# A nanobody on a β-sheet face of dTDP-4-dehydrorhamnose 3,5-epimerase

The surface this nanobody covers on dTDP-4-dehydrorhamnose 3,5-epimerase from Hungatella is a largely hydrophobic stretch of β-strands, bordered by loops. Structures and outcomes here are computed rather than measured, and each change in binding reflects how a prediction rates the interface.

Target sequence: MGGFKFEQCGNIEGLYLVEPQVFSDERGYNLEAYHAGSFRDAGLDMVFVQDNLSMSAKGTLRGMHFQKNYQQGKLVCVVSGEVFDAVVDIRDGSRTYGQWFGTVLSAETKNMLYVPEGFAHGFLVLSDTAVFMVS

Starting nanobody: EVQLQASGGGLVQAGGSLRLSCAASRSLDSFFVTGWYRQAPGKQRELVASIFIFGPTVYPDSVKGRFAISRDNAENTVYLQMNSLKPEDTAVYYCNTQTFTHRSFWGQGTQVTVSS

The two are predicted to dock like this:
């Protein structure tokens, strides 16, 4: 518990790479994909009310806009496969307005991305298929 | 190797409109973001508009509401529609693209001159 690592993505305030703690043995692995207390301790005080899960084929490019009806940011992870995930800061008045950050998210690395409200978001599927979850 | 050909500049009166074109030597789907920058004499080059492959557009406050960027994938061309032009919009306009690995390519500039 509390084994998450949060790394701000460049100079873009509120945008974090998130690495969970992975417990592995010969049978496989276990991890917490989200823990409210750990996120709150890192300054991310939210309540996720819906998880969306999708599977897409290689070469799929999807844009997902964060709409005004979201009250909090999103947590993005790849359950199977690998995607290039990218976000653009479109917050009015942000010092990093118009800047973007992109990285590979994969099931193998188990890295996740926390995206605040006010970002545009998209991904490109790199593996044959990818299962993509947004909380 | 990516080549970008910018065109459509010219002389226009204040309040007028121009449409710039940036033709790319490859499919626009090869680029993560394509945008327009401008540079007036003695000033730094500044972003004017960007369009990202997944749809979003970005504009600085100085042009927001007056300029619109768009893509035509069939023609491998990105457009900048400039309306309500002002003398302070006078500059050389350049198009730029960036790949998914942040490699950047620049076109040659096209002069826009807005007379009062």
């Amino acid at each position: 518990m509390g084994g998450f690592k949060f790394e701000q993505c460049g100079n873009i305030e509120g945008l974090y790479l998130v690495e969970p703690q992975v417990f592995s043995d010969e049978r496989g692995y276990n991890l917490e994909a989200y823990h409210a207390g750990s996120f709150r301790d890192a300054g991310l005080d939210m309540v996720f009310v819906q998880d969306n899960l999708s599977m897409s084929a290689k070469g799929t490019l999807r844009g997902m806009h964060f709409q005004k009806n979201y009250q909090q940011g999103k947590l993005v992870c790849v359950v199977s496969g690998e995607v290039f995930d990218a976000v653009v800061d479109i917050r009015d008045g942000s010092r990093t307005y118009g800047q973007w950050f992109g990285t590979v998210l994969s099931a193998e690395t188990k890295n996740m991305l926390y995206v605040p409200e006010g970002f545009a978001h998209g991904f490109l599927v790199l593996s044959d298929t990818a299962v993509f979850m947004v909380s | 190797e990516v080549q970008l050909q910018a065109s459509g500049g010219g002389l226009v009166q204040a309040g007028g409109s121009l449409r710039l074109s940036c033709a790319a030597s490859r499919s626009l789907d090869s680029f993560f973001v394509t945008g327009w920058y401008r540079q007036a004499p003695g000033k730094q080059r500044e972003l004017v508009a960007s369009i990202f492959i997944f749809g979003p557009t970005v504009y600085p406050d100085s042009v927001k509401g007056r300029f619109a960027i768009s893509r035509d994938n069939a023609e491998n061309t990105v457009y900048l529609q400039m309306n309500s032009l002002k003398p302070e919009d006078t500059a050389v306009y350049y198009c730029n693209t960036q790949t998914f690995t942040h490699r950047s390519f620049w076109g040659q500039g096209t002069q826009v001159t807005v007379s009062s």

Both chains are numbered sequentially, without an antibody numbering scheme. At the start, the binder's CDR2 runs from target L61 past A120 to Y97, while CDR1 and CDR3 gather around target F84 and W100. Every edit is in the binder, and each mutant is made from and compared with the reference, the best design up to that point.

## CDR2 over target A120

P56F replaces a CDR2 proline that touches only target A120. The edit is predicted to strengthen binding, and the mutant becomes the reference. The phenylalanine keeps A120 and reaches target M64, V88 and I90, probably covering hydrophobic surface that proline leaves open. Binder F32 and F54 also pick up target M64, and F54 gains R62 while leaving H121. The salt bridge from framework K64 to target D92 disappears, evidently an affordable loss.

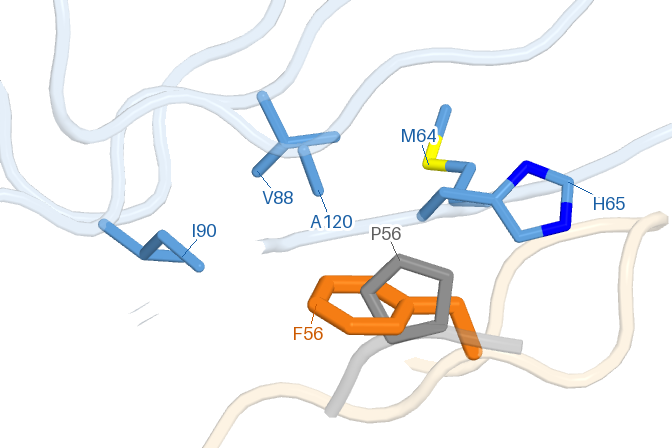
P56F among target M64, H65, V88, I90 and A120, with the old side chain gray, the new one orange and the target blue. The close-ups each come from a single predicted structure, whose polar contacts are dashed; the discussion ignores those that don't recur across predictions.

F56S puts a small polar residue in place of that ring, which lies against target M64, V88, I90 and A120. Predicted binding weakens sharply. Serine stays on M64 and hydrogen-bonds to its backbone, but loses the rest. A hydrogen bond seems a poor trade for so much nonpolar burial.

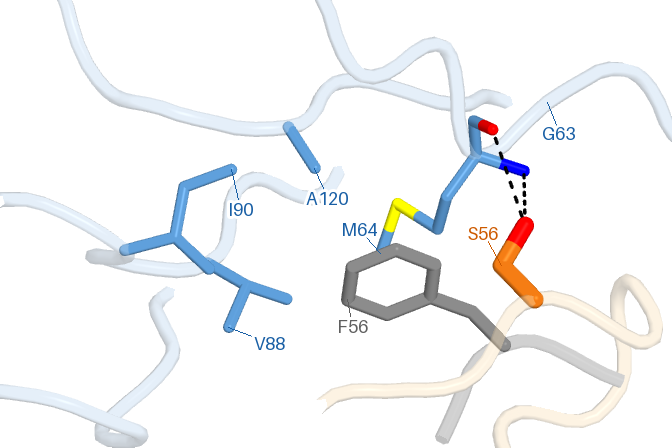
F56S with target G63, M64, V88, I90 and A120.

## CDR1 and its CDR2 neighbors

V33P changes a CDR1 valine resting on target W100. This mutant is a much poorer predicted binder. Proline still touches W100, but binder F54 comes away from target R62 and F123. Proline restricts the backbone and lacks an amide hydrogen, so it may disturb how the loops sit together.

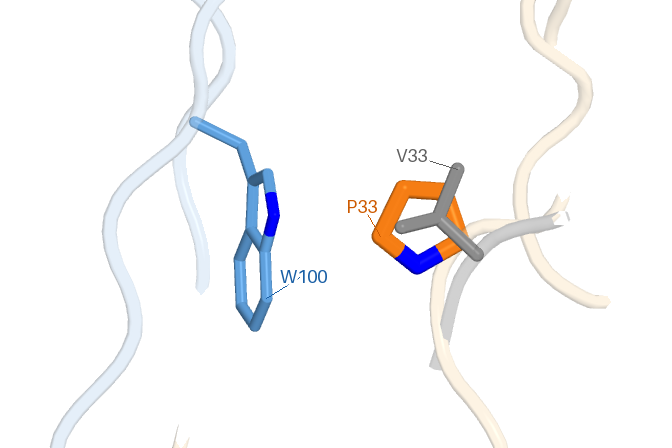
V33P beside target W100.

F32Y+I53R alters the CDR1 ring lying on target M64, F84, A86 and W100, along with the CDR2 isoleucine on target L61. Together they are predicted to weaken binding. Tyrosine keeps all but M64 and arginine still meets L61, while binder F54 loses target R62, M64 and F123. A hydroxyl and a charge may be unwelcome on this greasy surface, though their effects cannot be separated.

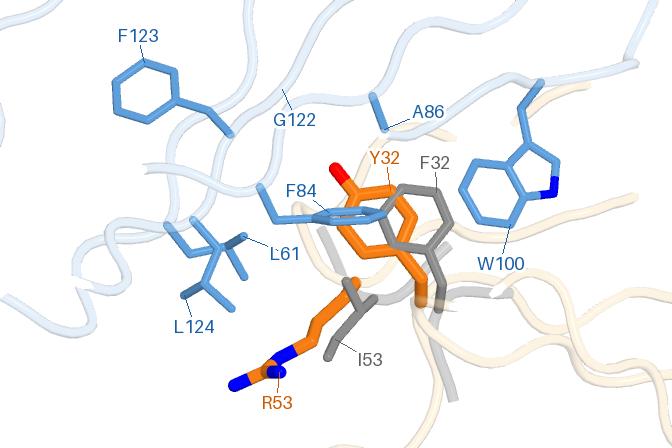
F32Y+I53R with target L61, F84, A86, W100 and nearby G122, F123 and L124.

## CDR2 from target Y97 to L61

Y59H edits a CDR2 residue whose backbone hydrogen-bonds to target Y97. Predicted binding is essentially unchanged, and the reference keeps its tyrosine. Histidine makes the same bond, and binder P60 now touches Y97. A main-chain contact plausibly cares little which ring hangs from it.

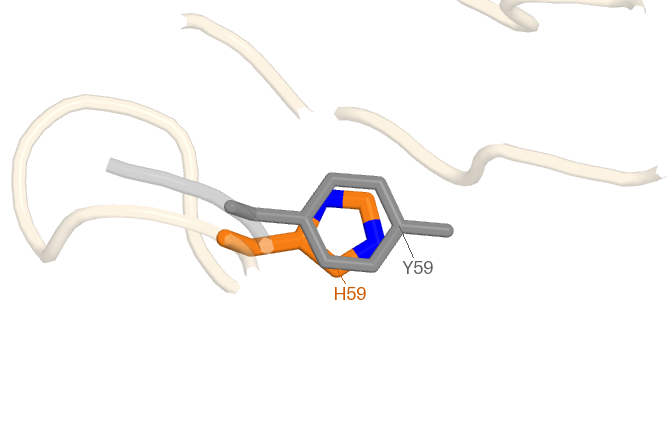
Y59H, with no target residue near enough to be drawn.

I53L moves the branch point of the side chain that leans on target L61. The result is a better predicted binder, which takes over as the reference. Leucine only grazes L61, so the contacts do not explain the gain. Losing the β-branch might let CDR2 settle more comfortably.

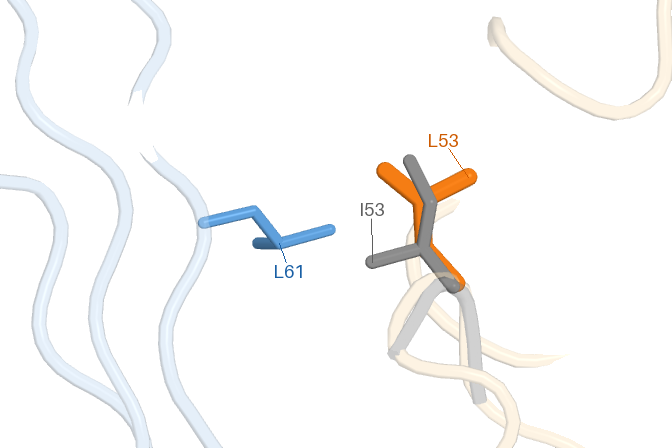
I53L next to target L61.

F52Y+V58I enlarges two CDR2 residues, the phenylalanine on target V88 and W100 and the valine on target Y97. The pair is predicted to weaken binding. Yet the old contacts survive, tyrosine adds a hydrogen bond to the backbone of target G98, and isoleucine reaches V88. Crowding or the cost of burying a hydroxyl could be responsible, but neither edit is tested alone.

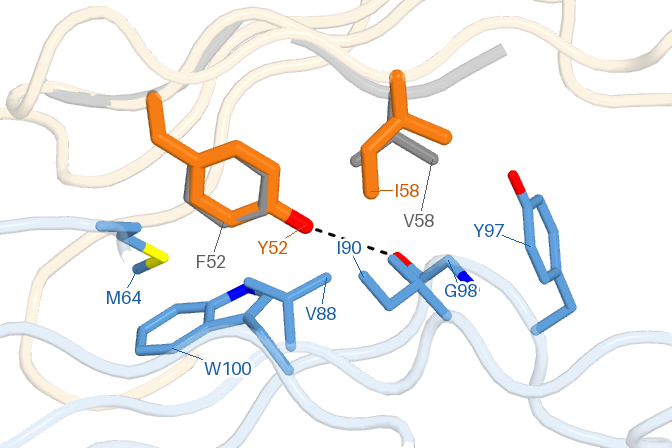
F52Y+V58I with target M64, V88, I90, Y97, G98 and W100.

## Around target W100

V33P returns, now alongside L53, again replacing the valine on target W100. It gives a poorer predicted binder, by a smaller margin than before. W100 remains in contact, and binder F54 again loses target R62, which fits an indirect effect through the backbone.

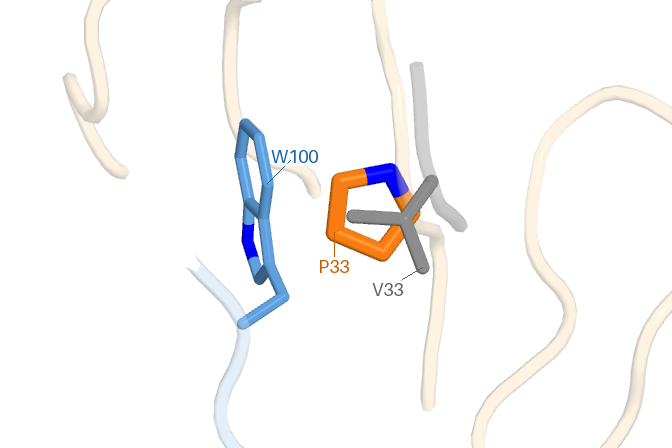
V33P and target W100.

F32L swaps an aliphatic side chain for the ring spanning target M64, F84, A86 and W100. The edit is predicted to weaken binding. Leucine holds F84 and W100 but falls short of M64 and A86, and binder F54 slips off target R62. The likely cost is that nothing in this mutant fills the vacated space.

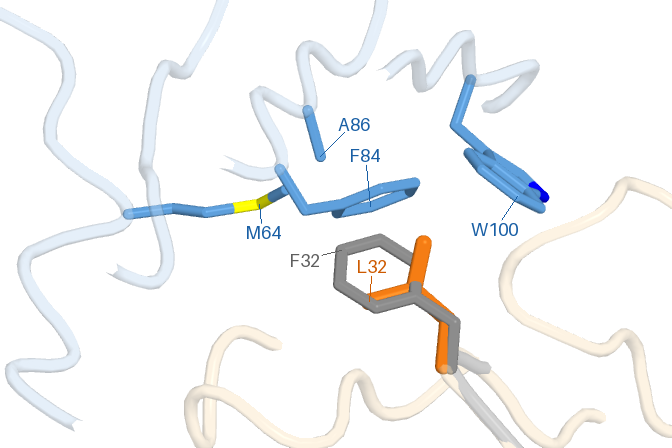
F32L with target M64, F84, A86 and W100.

F52I removes the ring that bridges target V88 and W100. This too is a poorer predicted binder. Isoleucine loses both partners and merely brushes target M64, while binder F32 loses M64 and F54 loses target R62. The short, branched side chain appears unable to span the gap.

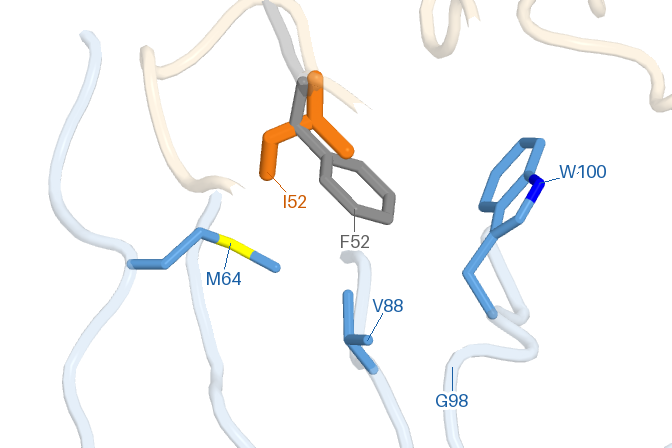
F52I with target M64, V88, G98 and W100.

F52L+H102Q edits the same ring and a CDR3 histidine, which lies on target W100 and F101 and hydrogen-bonds to the backbone of target G102. Predicted binding weakens greatly. Leucine touches target M64 and V88 but misses W100. Glutamine stays on W100 and bonds to its backbone, giving up F101 and G102. Binder F32 and F54 lose the same contacts as with F52I. Both edits may contribute, each removing a ring from the target tryptophan.

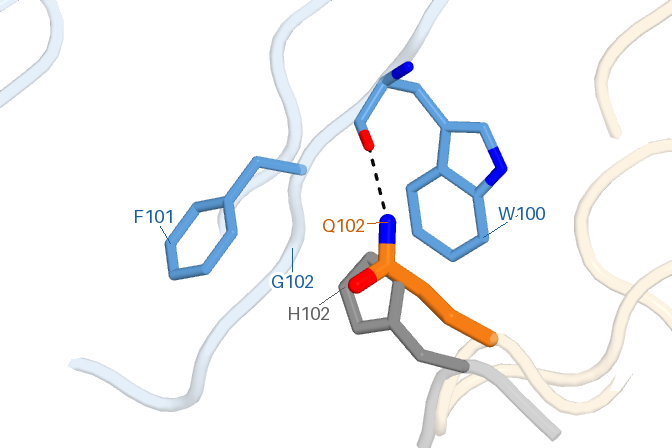
H102Q with target W100, F101 and G102.

## The patch between target L61 and F84

L53I+F54H restores isoleucine where leucine grazes target L61, and replaces the ring that covers target L61 through M64, G122 and F123. The mutant is a far poorer predicted binder. Isoleucine rests on L61 again, while histidine retains only L61 and G63. The reversal undoes an earlier gain, and the smaller, polar ring probably adds to the damage.

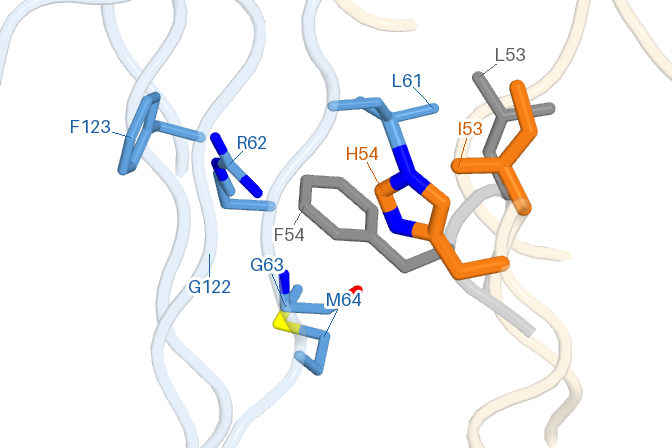
L53I+F54H with target L61, R62, G63, M64, G122 and F123.

V33L+F100V enlarges the CDR1 valine on target W100 and shrinks the CDR3 phenylalanine on target F84. A large weakening of binding is predicted. Both new residues keep their partners, but binder F54 loses target R62, G63 and M64. Redistributing bulk may shift the whole binder, though either edit could be the cause.

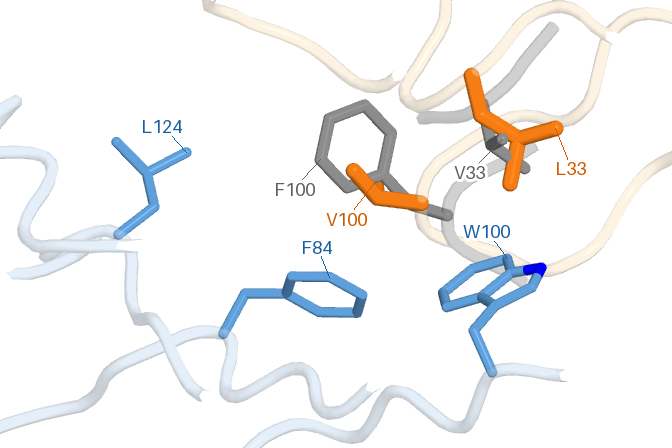
V33L+F100V with target F84, W100 and L124.

F54L+Q98V changes the ring over target L61 through M64, G122 and F123, plus the CDR3 glutamine that touches and hydrogen-bonds to target W100. The combination is predicted to weaken binding severely. Leucine keeps only L61, and valine touches W100 without the bond. Binder H102 moves from target W100 and F101 to F84, while binder L53 and F100 gain target L61 and L124, respectively. Those additions apparently cannot offset the lost ring and hydrogen bond.

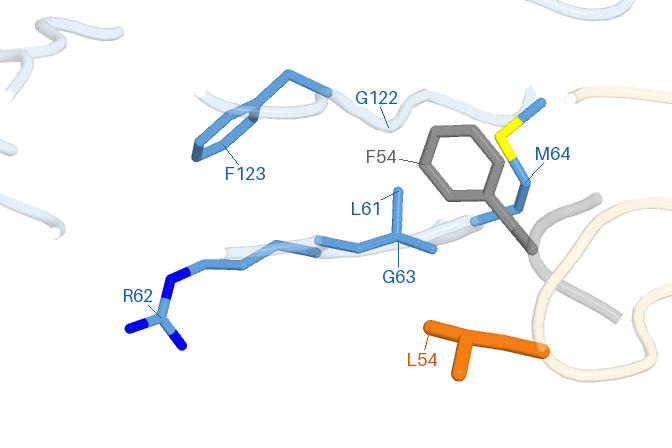
F54L with target L61, R62, G63, M64, G122 and F123.

F32V+F56W trims the CDR1 ring on target M64, F84, A86 and W100, and enlarges the CDR2 ring, now on target M64, I90 and A120. This pairing is predicted to strengthen binding, and it becomes the reference. Tryptophan leaves M64 and I90 and spreads over target G63, H65, V87, V88 and A120 through G122. Valine keeps F84 and W100, and binder L53 settles on target L61.

Binder F54 meanwhile shifts from target R62, G63 and M64 onto F84 and A86. It seems to fill room freed at position 32 as tryptophan takes over G63, which could explain why a smaller residue is tolerated here when F32L was not. Neither edit can be credited alone.

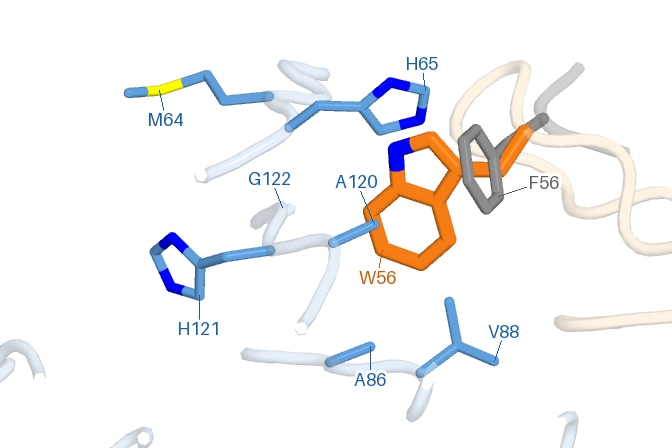
F56W with target M64, H65, A86, V88, A120, H121 and G122.

F54L, by itself, replaces the ring that now sits on target L61, F84, A86, G122 and F123. It makes a much poorer predicted binder. Leucine keeps L61 and G122 and turns toward target R62 and G63, abandoning F84, A86 and F123. Binder W56 loses target G63 and V87, although binder V58 gains target G98. The phenyl ring probably both fills this patch and supports the tryptophan's placement.

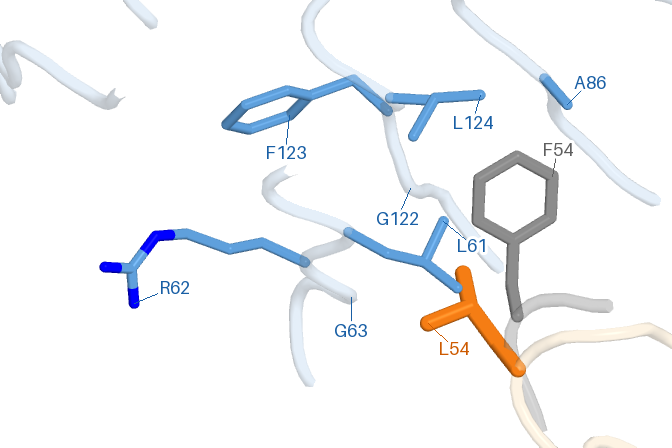
F54L with target L61, R62, G63, A86, G122, F123 and L124.

## What the target wants

The best design carries F32V+I53L+P56W. It is a far better predicted binder than the start, and its interface is modelled with confidence.

Final nanobody: EVQLQASGGGLVQAGGSLRLSCAASRSLDSFVVTGWYRQAPGKQRELVASIFLFGWTVYPDSVKGRFAISRDNAENTVYLQMNSLKPEDTAVYYCNTQTFTHRSFWGQGTQVTVSS

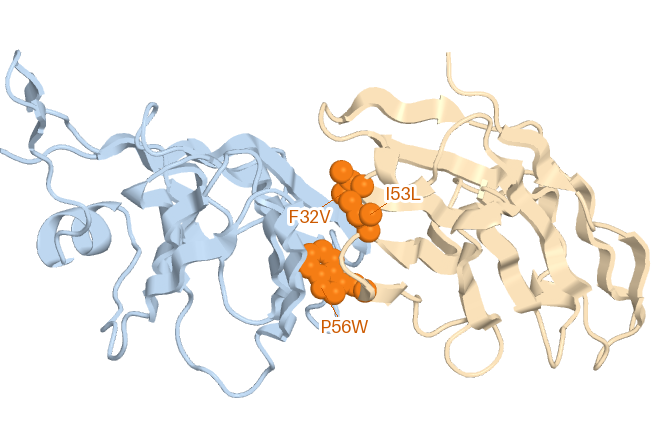
The final complex, with the target pale blue, the binder pale orange and the side chains that differ from the start as orange spheres.

The predictions favor an aromatic core in CDR2. Binder position 56 wants a large ring over target V88 and A120, position 54 a phenylalanine between target L61 and F84, and position 52 a phenylalanine bridging target V88 and W100. Leucine is preferred to isoleucine at 53. Valine suits 33, and works at 32 in the company of W56. In CDR3, binder Q98 and H102 hold target W100, and binder F100 covers target F84 and L124. These are worth keeping, though each was changed only alongside another edit. Position 59 contributes through its backbone and accepts tyrosine or histidine.

The predictions argue against proline at 33, serine at 56, aliphatic replacements at 52 or 54, and shrinking 32 without filling the space. No mutant that added a hydrogen bond came out ahead, so on this face they favor well-fitted hydrophobic packing.